Side-chain swaps in a minibinder against archaeal P-II

The target is the nitrogen regulatory protein P-II from Archaea.

Target sequence: MKKIEAIIRETKFQEVKTKLTKLGIRGLTAYEVRGRGEQVGLLREGGNTDDYMSDDLVPKMKLEIVCIEEEVNKITSSIVANAYTGNSGDGKIFIYDVKDVIKISTGKNASQT

Starting binder sequence: SSERKKRRKRMKELEEKFDEFGELLRKNGSLSPEQMKKNIKYSDEYFELLDEDEEEEKKEKKKKGKKKH

Predicted starting complex, target first:
């Protein structure tokens, strides 16, 4: 099992979500985050060295997807294709190994279904 | 159906293309503009085929559950 975490532009969220829903993926969670991207630049500041957690963060959408290994490239290709603008700030995808997935309602290990 | 089987075969071919792009990305750290264009094109084709599967399945369900109207 793998976990895909994607941080994408808020403006691309609906298109990406629609495509991921069509893929029928099991574990899709999405929520708004604030992130420092290349667009942070030189804000006013750096001027306050303690400010990097303040106005420098911009809204993004984070997607979390748990899938089998064979689906990873299909999912990541879809996210890339539908979140792409070609400009700095398009986001990033992280891919993690997942040891176990337990469905709380059944106690079943879903990573092996 | 025969058409569904051909469609699913093409979808598997496209999944192999996604695997190739995944390998290129891991090996090279990026996709070129041309590779990105192909990735977008193949992704679009894949979703068109997936939509066709969904439409065919909907039509079969409506025939079994009576027509709407």
């Amino acid at each position: 099992m793998k976990k895909i975490e994607a941080i994408i532009r808020e403006t691309k969220f609906q298109e990406v979500k629609t495509k991921l829903t069509k893929l029928g993926i099991r574990g899709l969670t999405a929520y708004e985050v604030r992130g420092r991207g290349e667009q942070v630049g030189l804000l006013r500041e750096g001027g306050n060295t303690d400010d990097y957690m303040s106005d420098d963060l911009v809204p993004k959408m984070k997607l979390e997807i748990v899938c089998i290994e064979e689906e990873v490239n299909k999912i990541t290709s879809s996210i890339v294709a539908n979140a792409y603008t070609g400009n700095s700030g398009d986001g990033k995808i992280f891919i993690y190994d997942v040891k176990d997935v337990i469905k709380i309602s059944t106690g079943k290990n879903a990573s092996q279904t | 159906s025969s058409e569904r089987k051909k469609r699913r075969k093409r979808m598997k071919e496209l999944e192999e293309k996604f695997d190739e792009f995944g390998e290129l990305l891991r090996k090279n750290g990026s996709l070129s503009p041309e590779q990105m264009k192909k990735n977008i094109k193949y992704s679009d084709e894949y979703f068109e085929l997936l939509d066709e599967d969904e439409e065919e399945e909907k039509k079969e369900k409506k025939k079994k559950g009576k027509k709407k109207h």

The structures and binding effects described here are all computed predictions, and none is an experimental finding.

How does binding change when the starting binder, our first parent sequence, takes the swap E54Q?

Prediction: Binding improves. In the binder's second helix, E54 only grazes target K22, whereas Q54 makes a hydrogen bond to that residue's backbone. An amide can donate a hydrogen bond and a charged carboxylate cannot, which probably explains the gain. This mutant becomes the parent sequence.

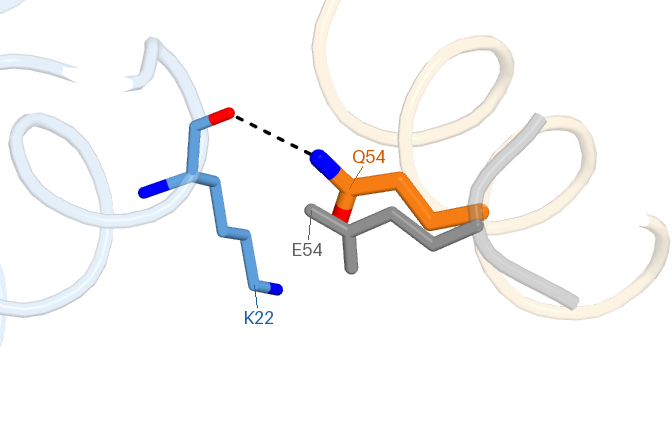
E54Q beside target K22, with the old side chain in gray, the new one in orange and the target in blue. Only one of the repeated predictions is pictured each time, with dashes for its possible hydrogen bonds; the discussion ignores those that don't recur across predictions.

What does F18Y, in the binder's first helix, do to binding?

Prediction: It weakens binding. F18 rests against target N73, K74 and S77, and tyrosine keeps only K74 and S77. Binder E15 loses its salt bridge to target K74, binder D19 its hydrogen bond to target N73, and binder Y46 its contact with K74. Meanwhile binder L25 reaches target V80, and binder R26 pairs with target E69 while nearing the like charge of target K2. The added hydroxyl may be hard to accommodate, shifting the helix at a net cost. The parent sequence keeps F18.

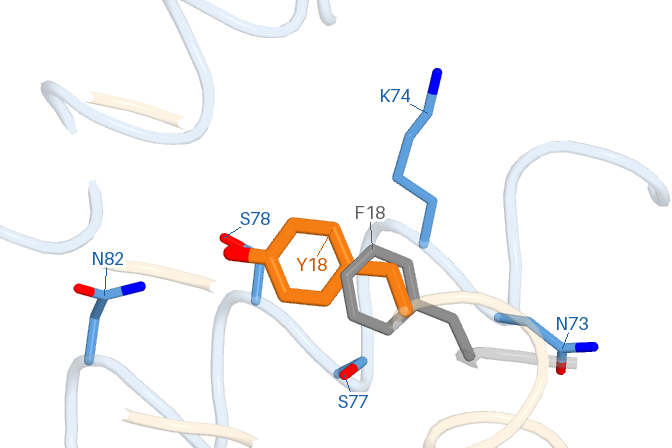
F18Y with target N73, K74, S77, S78 and N82.

Does the D19L mutant show higher affinity than the parent sequence?

Prediction: No, lower. This first-helix leucine lies against target N73 but cannot make the hydrogen bond that aspartate offers it, and binder E15 loses its packing against target K74. The position seems to prefer a polar group, and the swap is dropped.

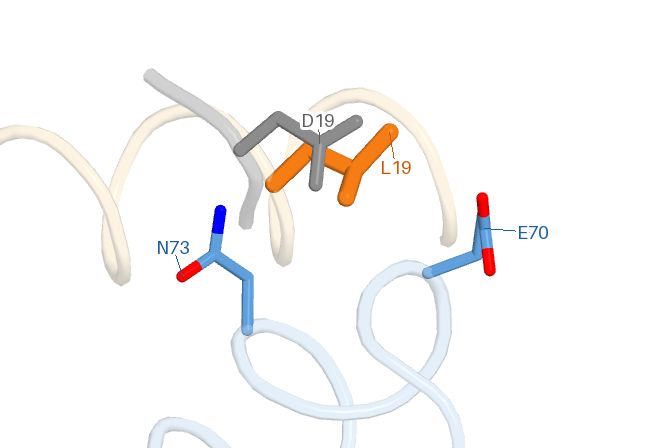
D19L with target E70 and N73.

How would you describe the binding outcome of P33E?

Prediction: Essentially unchanged binding. Neither proline nor glutamate at this second-helix position makes lasting contact with the target, so the new charge appears to have no partner there. The parent sequence stays as it is.

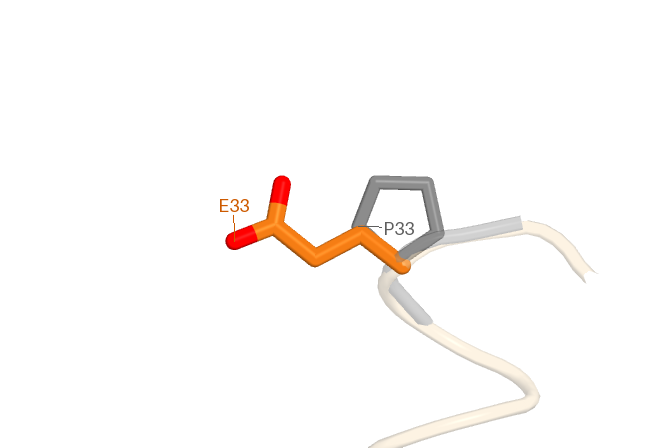
P33E, with no target residue close enough to be drawn.

What does F47W, in the binder's second helix, do to binding?

Prediction: It weakens binding greatly. F47 nestles among target K19, K22, L23 and S78, where the leucine and the lysines' hydrocarbon stems offer a nonpolar surface. The tryptophan mutant cannot be placed reliably on the target, so there are no new contacts to interpret. The larger ring plausibly does not fit, and F47 stays.

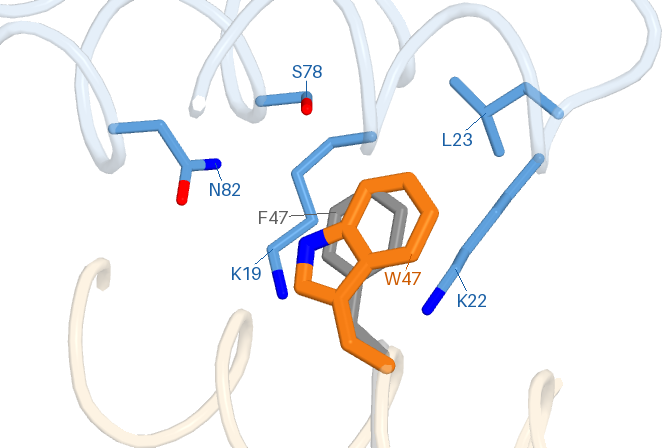
F47W with target K19, K22, L23, S78 and N82.

Does the G22L mutant bind more tightly than the parent sequence?

Prediction: No, about equally. G22, in the binder's first helix, scarcely reaches target N73, while leucine settles against both N73 and T76. Extra contact need not be a benefit, perhaps because hydrocarbon gains little from these polar neighbours. The swap is not kept.

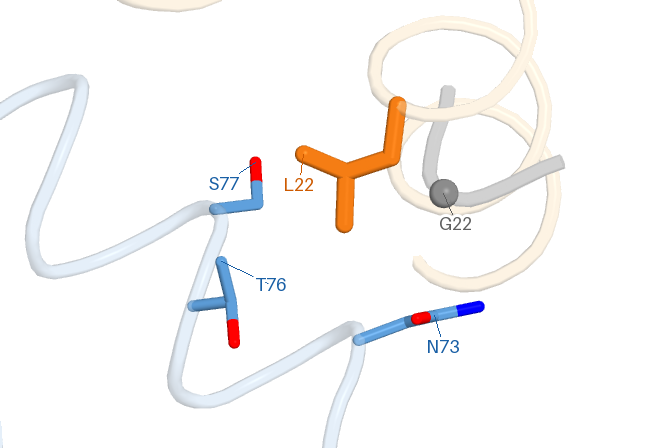
G22L with target N73, T76 and S77.

How does binding fare with F47S?

Prediction: Binding is impaired. Serine still touches target K19 but gives up the ring's contacts with K22, L23 and S78, and binder E15 no longer lies against target K74. Serine is probably too small and polar to cover this patch. Taken with the tryptophan mutant, that suggests a site sized for phenylalanine, which is retained.

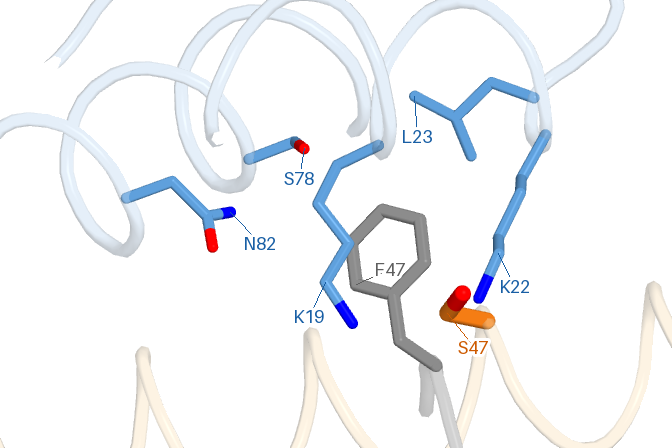
F47S with target K19, K22, L23, S78 and N82.

What effect does D51Y have on binding?

Prediction: It weakens binding. D51, in the binder's second helix, sits against target K22 and forms a salt bridge with it. Tyrosine carries no charge and only brushes the lysine. Losing the charge pair is the likely cost, and the parent sequence keeps D51.

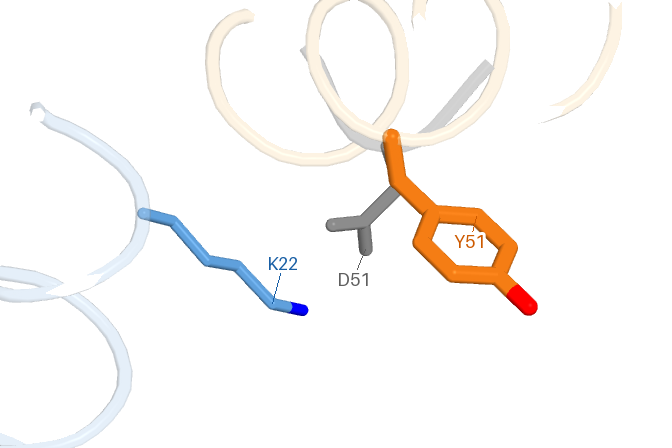
D51Y with target K22.

Does the F18L mutant show enhanced affinity over the parent sequence?

Prediction: Yes, greatly enhanced. The ring's packing against target N73, K74 and S77 disappears, and the backbone of L18 hydrogen-bonds to S77. Binder D19 moves its hydrogen bond from target N73 to the backbone of target K74, binder E23 takes up a bond to N73, and binder L25 meets target V80, although binder Y46 loses touch with K74. A smaller side chain that is still nonpolar may let the first helix seat better along the target. F18L joins E54Q in the parent sequence.

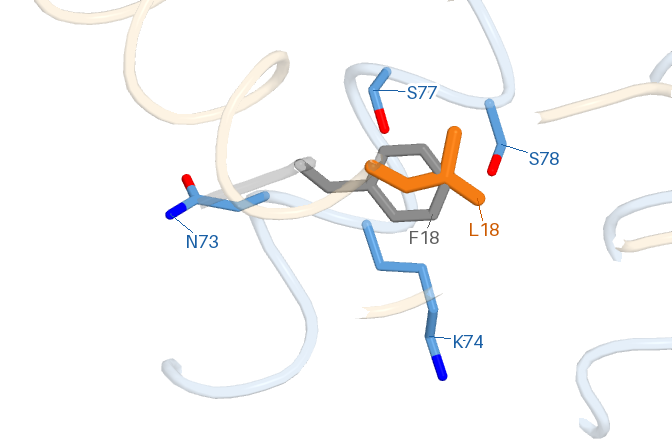
F18L with target N73, K74, S77 and S78.

What is the binding outcome when this parent sequence takes D19N?

Prediction: Improved binding. Asparagine preserves the hydrogen bond to the backbone of target K74 and adds close contact with target N73. A neutral amide may be easier to tuck into an interface than a charge, and unlike leucine it can still hydrogen-bond. D19N is carried forward with E54Q and F18L.

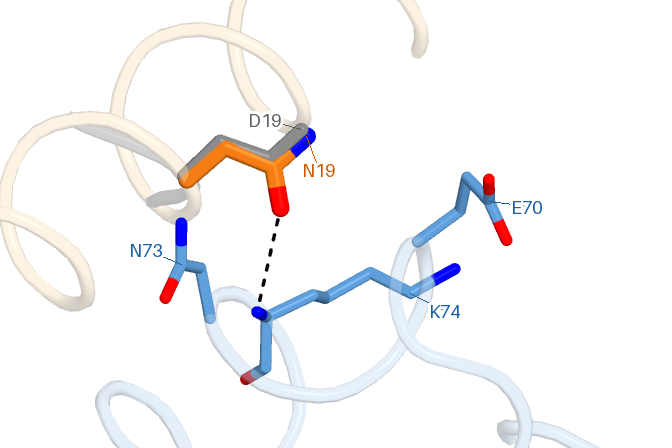
D19N with target E70, N73 and K74.

What does G65P do to binding?

Prediction: Nothing notable; binding holds steady. Position 65 lies toward the end of the binder's second helix, and neither residue has a stable contact with the target. Proline tends to break helices, but any disturbance here is presumably too remote to matter. The swap is left out.

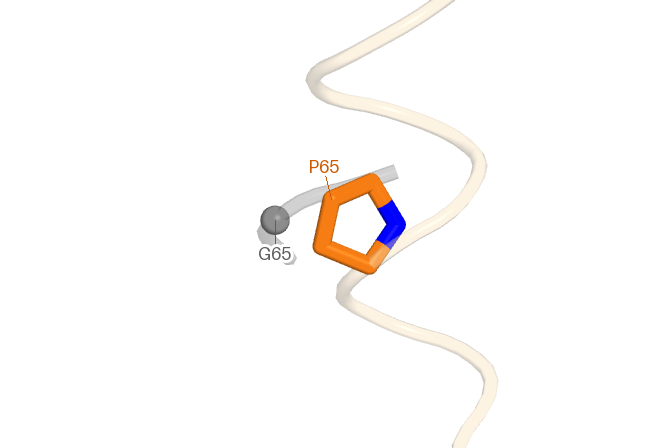
G65P, with no target residue near enough to show.

Does the E23I mutant have greater affinity than the parent sequence?

Prediction: No, comparable. In the binder's first helix, glutamate's hydrogen bond to target N73 gives way to isoleucine leaning on the same residue, and binder L25 gains contact with target S77. The gains and the loss may roughly cancel. E23 remains.

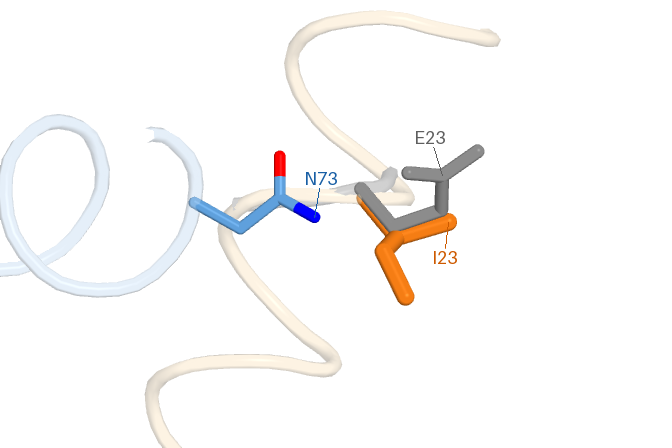
E23I with target N73.

How does binding respond to G22S?

Prediction: Binding is severely impaired. Binder G22 only skims target N73 and S77, while serine presses against N73 and hydrogen-bonds to both N73 and T76. A helical turn away, however, binder R26 loses its salt bridge to target E69 and its contact with target V72, though it also escapes the like charge of target K2. The new bonds may hold the helix in a position that suits R26 poorly. Bulk alone is a doubtful explanation, since leucine is tolerated here, albeit in an earlier parent sequence. Glycine stays.

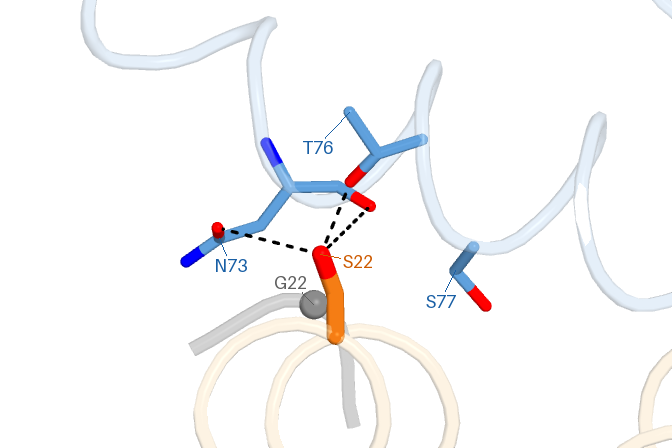
G22S with target N73, T76 and S77.

What happens to binding with L18N?

Prediction: It weakens. The backbone hydrogen bond to target S77 survives, but binder E15 loses both its packing and its salt bridge with target K74, and binder R26 loses a hydrogen bond to target N73. Leucine's nonpolar side chain may help position the helix in a way that asparagine cannot. L18 is retained.

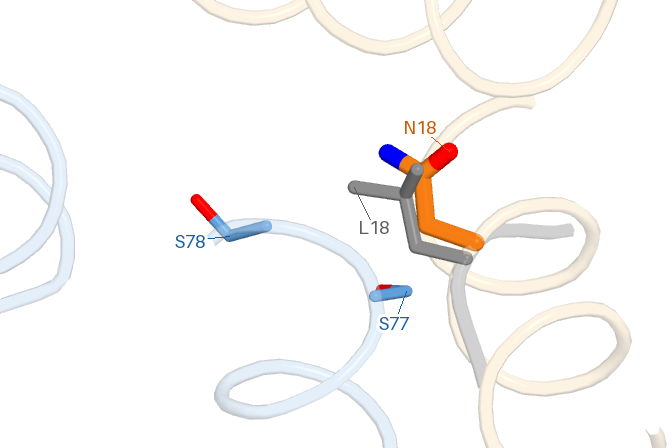
L18N with target S77 and S78.

Does the L18Q mutant show stronger affinity than the parent sequence?

Prediction: No, diminished. Glutamine keeps the backbone bond to target S77 and also reaches target K74. Yet packing is lost between binder N19 and target N73, binder F47 and target S78, and binder D51 and target K22. Both amides fall short of leucine, which suggests that polarity matters here as well as size. The swap is dropped.

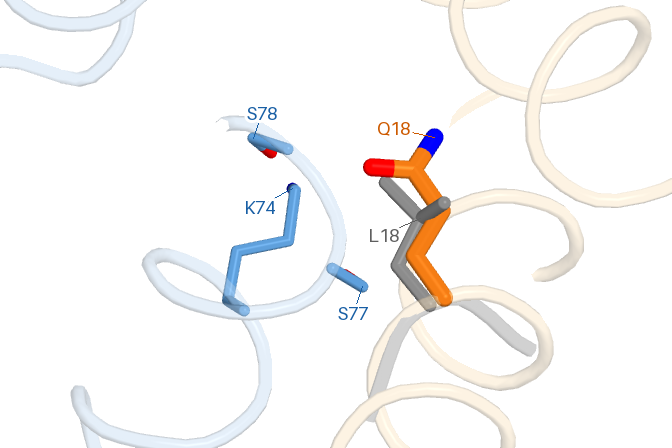
L18Q with target K74, S77 and S78.

How would you characterise binding after L25H?

Prediction: About the same. Histidine at this first-helix position rests on target V80 as leucine does, and binder R26 is no longer close to the positive charge of target K2. That relief brings no clear gain, and the V80 contact seems to accept either side chain. L25 stays.

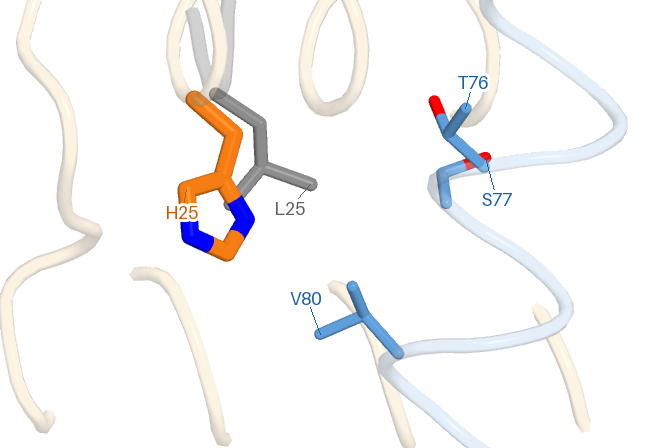
L25H with target T76, S77 and V80.

What does K63G do to binding?

Prediction: Very little. Neither lysine nor glycine at this position, late in the binder's second helix, engages the target consistently, which probably explains why losing the side chain makes no clear difference. The swap is not kept.

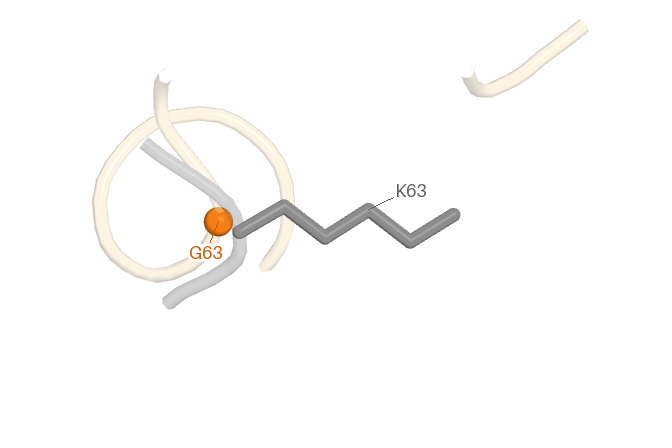
K63G, with no target residue within drawing range.

The best design overall carries F18L, D19N and E54Q. It is predicted to bind far better than the starting binder, and its interface is modelled with confidence.

Final binder sequence: SSERKKRRKRMKELEEKLNEFGELLRKNGSLSPEQMKKNIKYSDEYFELLDEDQEEEKKEKKKKGKKKH

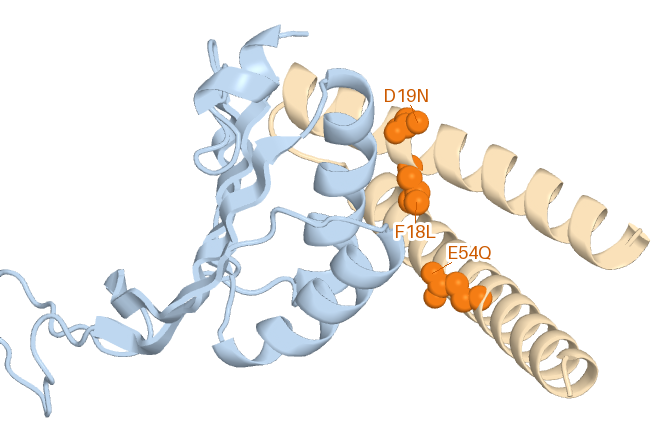
The whole final complex, with the target in pale blue, the binder in pale orange and the side chains changed by F18L, D19N and E54Q as orange spheres.

What, then, does this target want from a binder? Along target N73, K74 and S77, the predictions favor a medium-sized nonpolar residue at binder position 18 and a neutral hydrogen-bonding one at 19. On either side, binder E15 forms a salt bridge with target K74, and binder R26 pairs with target E69 while lying against target V72 and I95. Neither is swapped directly, so their value is inferred. Glycine serves at binder position 22, while 23 tolerates isoleucine and 25 histidine.

Around target K19, K22 and L23, the predictions favor phenylalanine at binder position 47, a negative charge at 51 to meet K22, and an amide at 54 to reach that lysine's backbone. Binder Y46 and L50 add contact in the same area. Further along, binder M36 and I40 cover target V80, A81 and Y84, and binder N39 and S43 hydrogen-bond to target S77 and N82 respectively, though no mutant tests these supporting positions.

The predictions argue against aromatic rings or polar amides at binder position 18, leucine at 19, serine at 22, a much larger or smaller residue at 47, and trading the charge at 51 for tyrosine. The swaps away from the interface, at 33, 63 and 65, offer no predicted gain. What the predictions favor most is a side chain that lets its neighbours fit too, since a new local contact can come with larger losses elsewhere along the helix.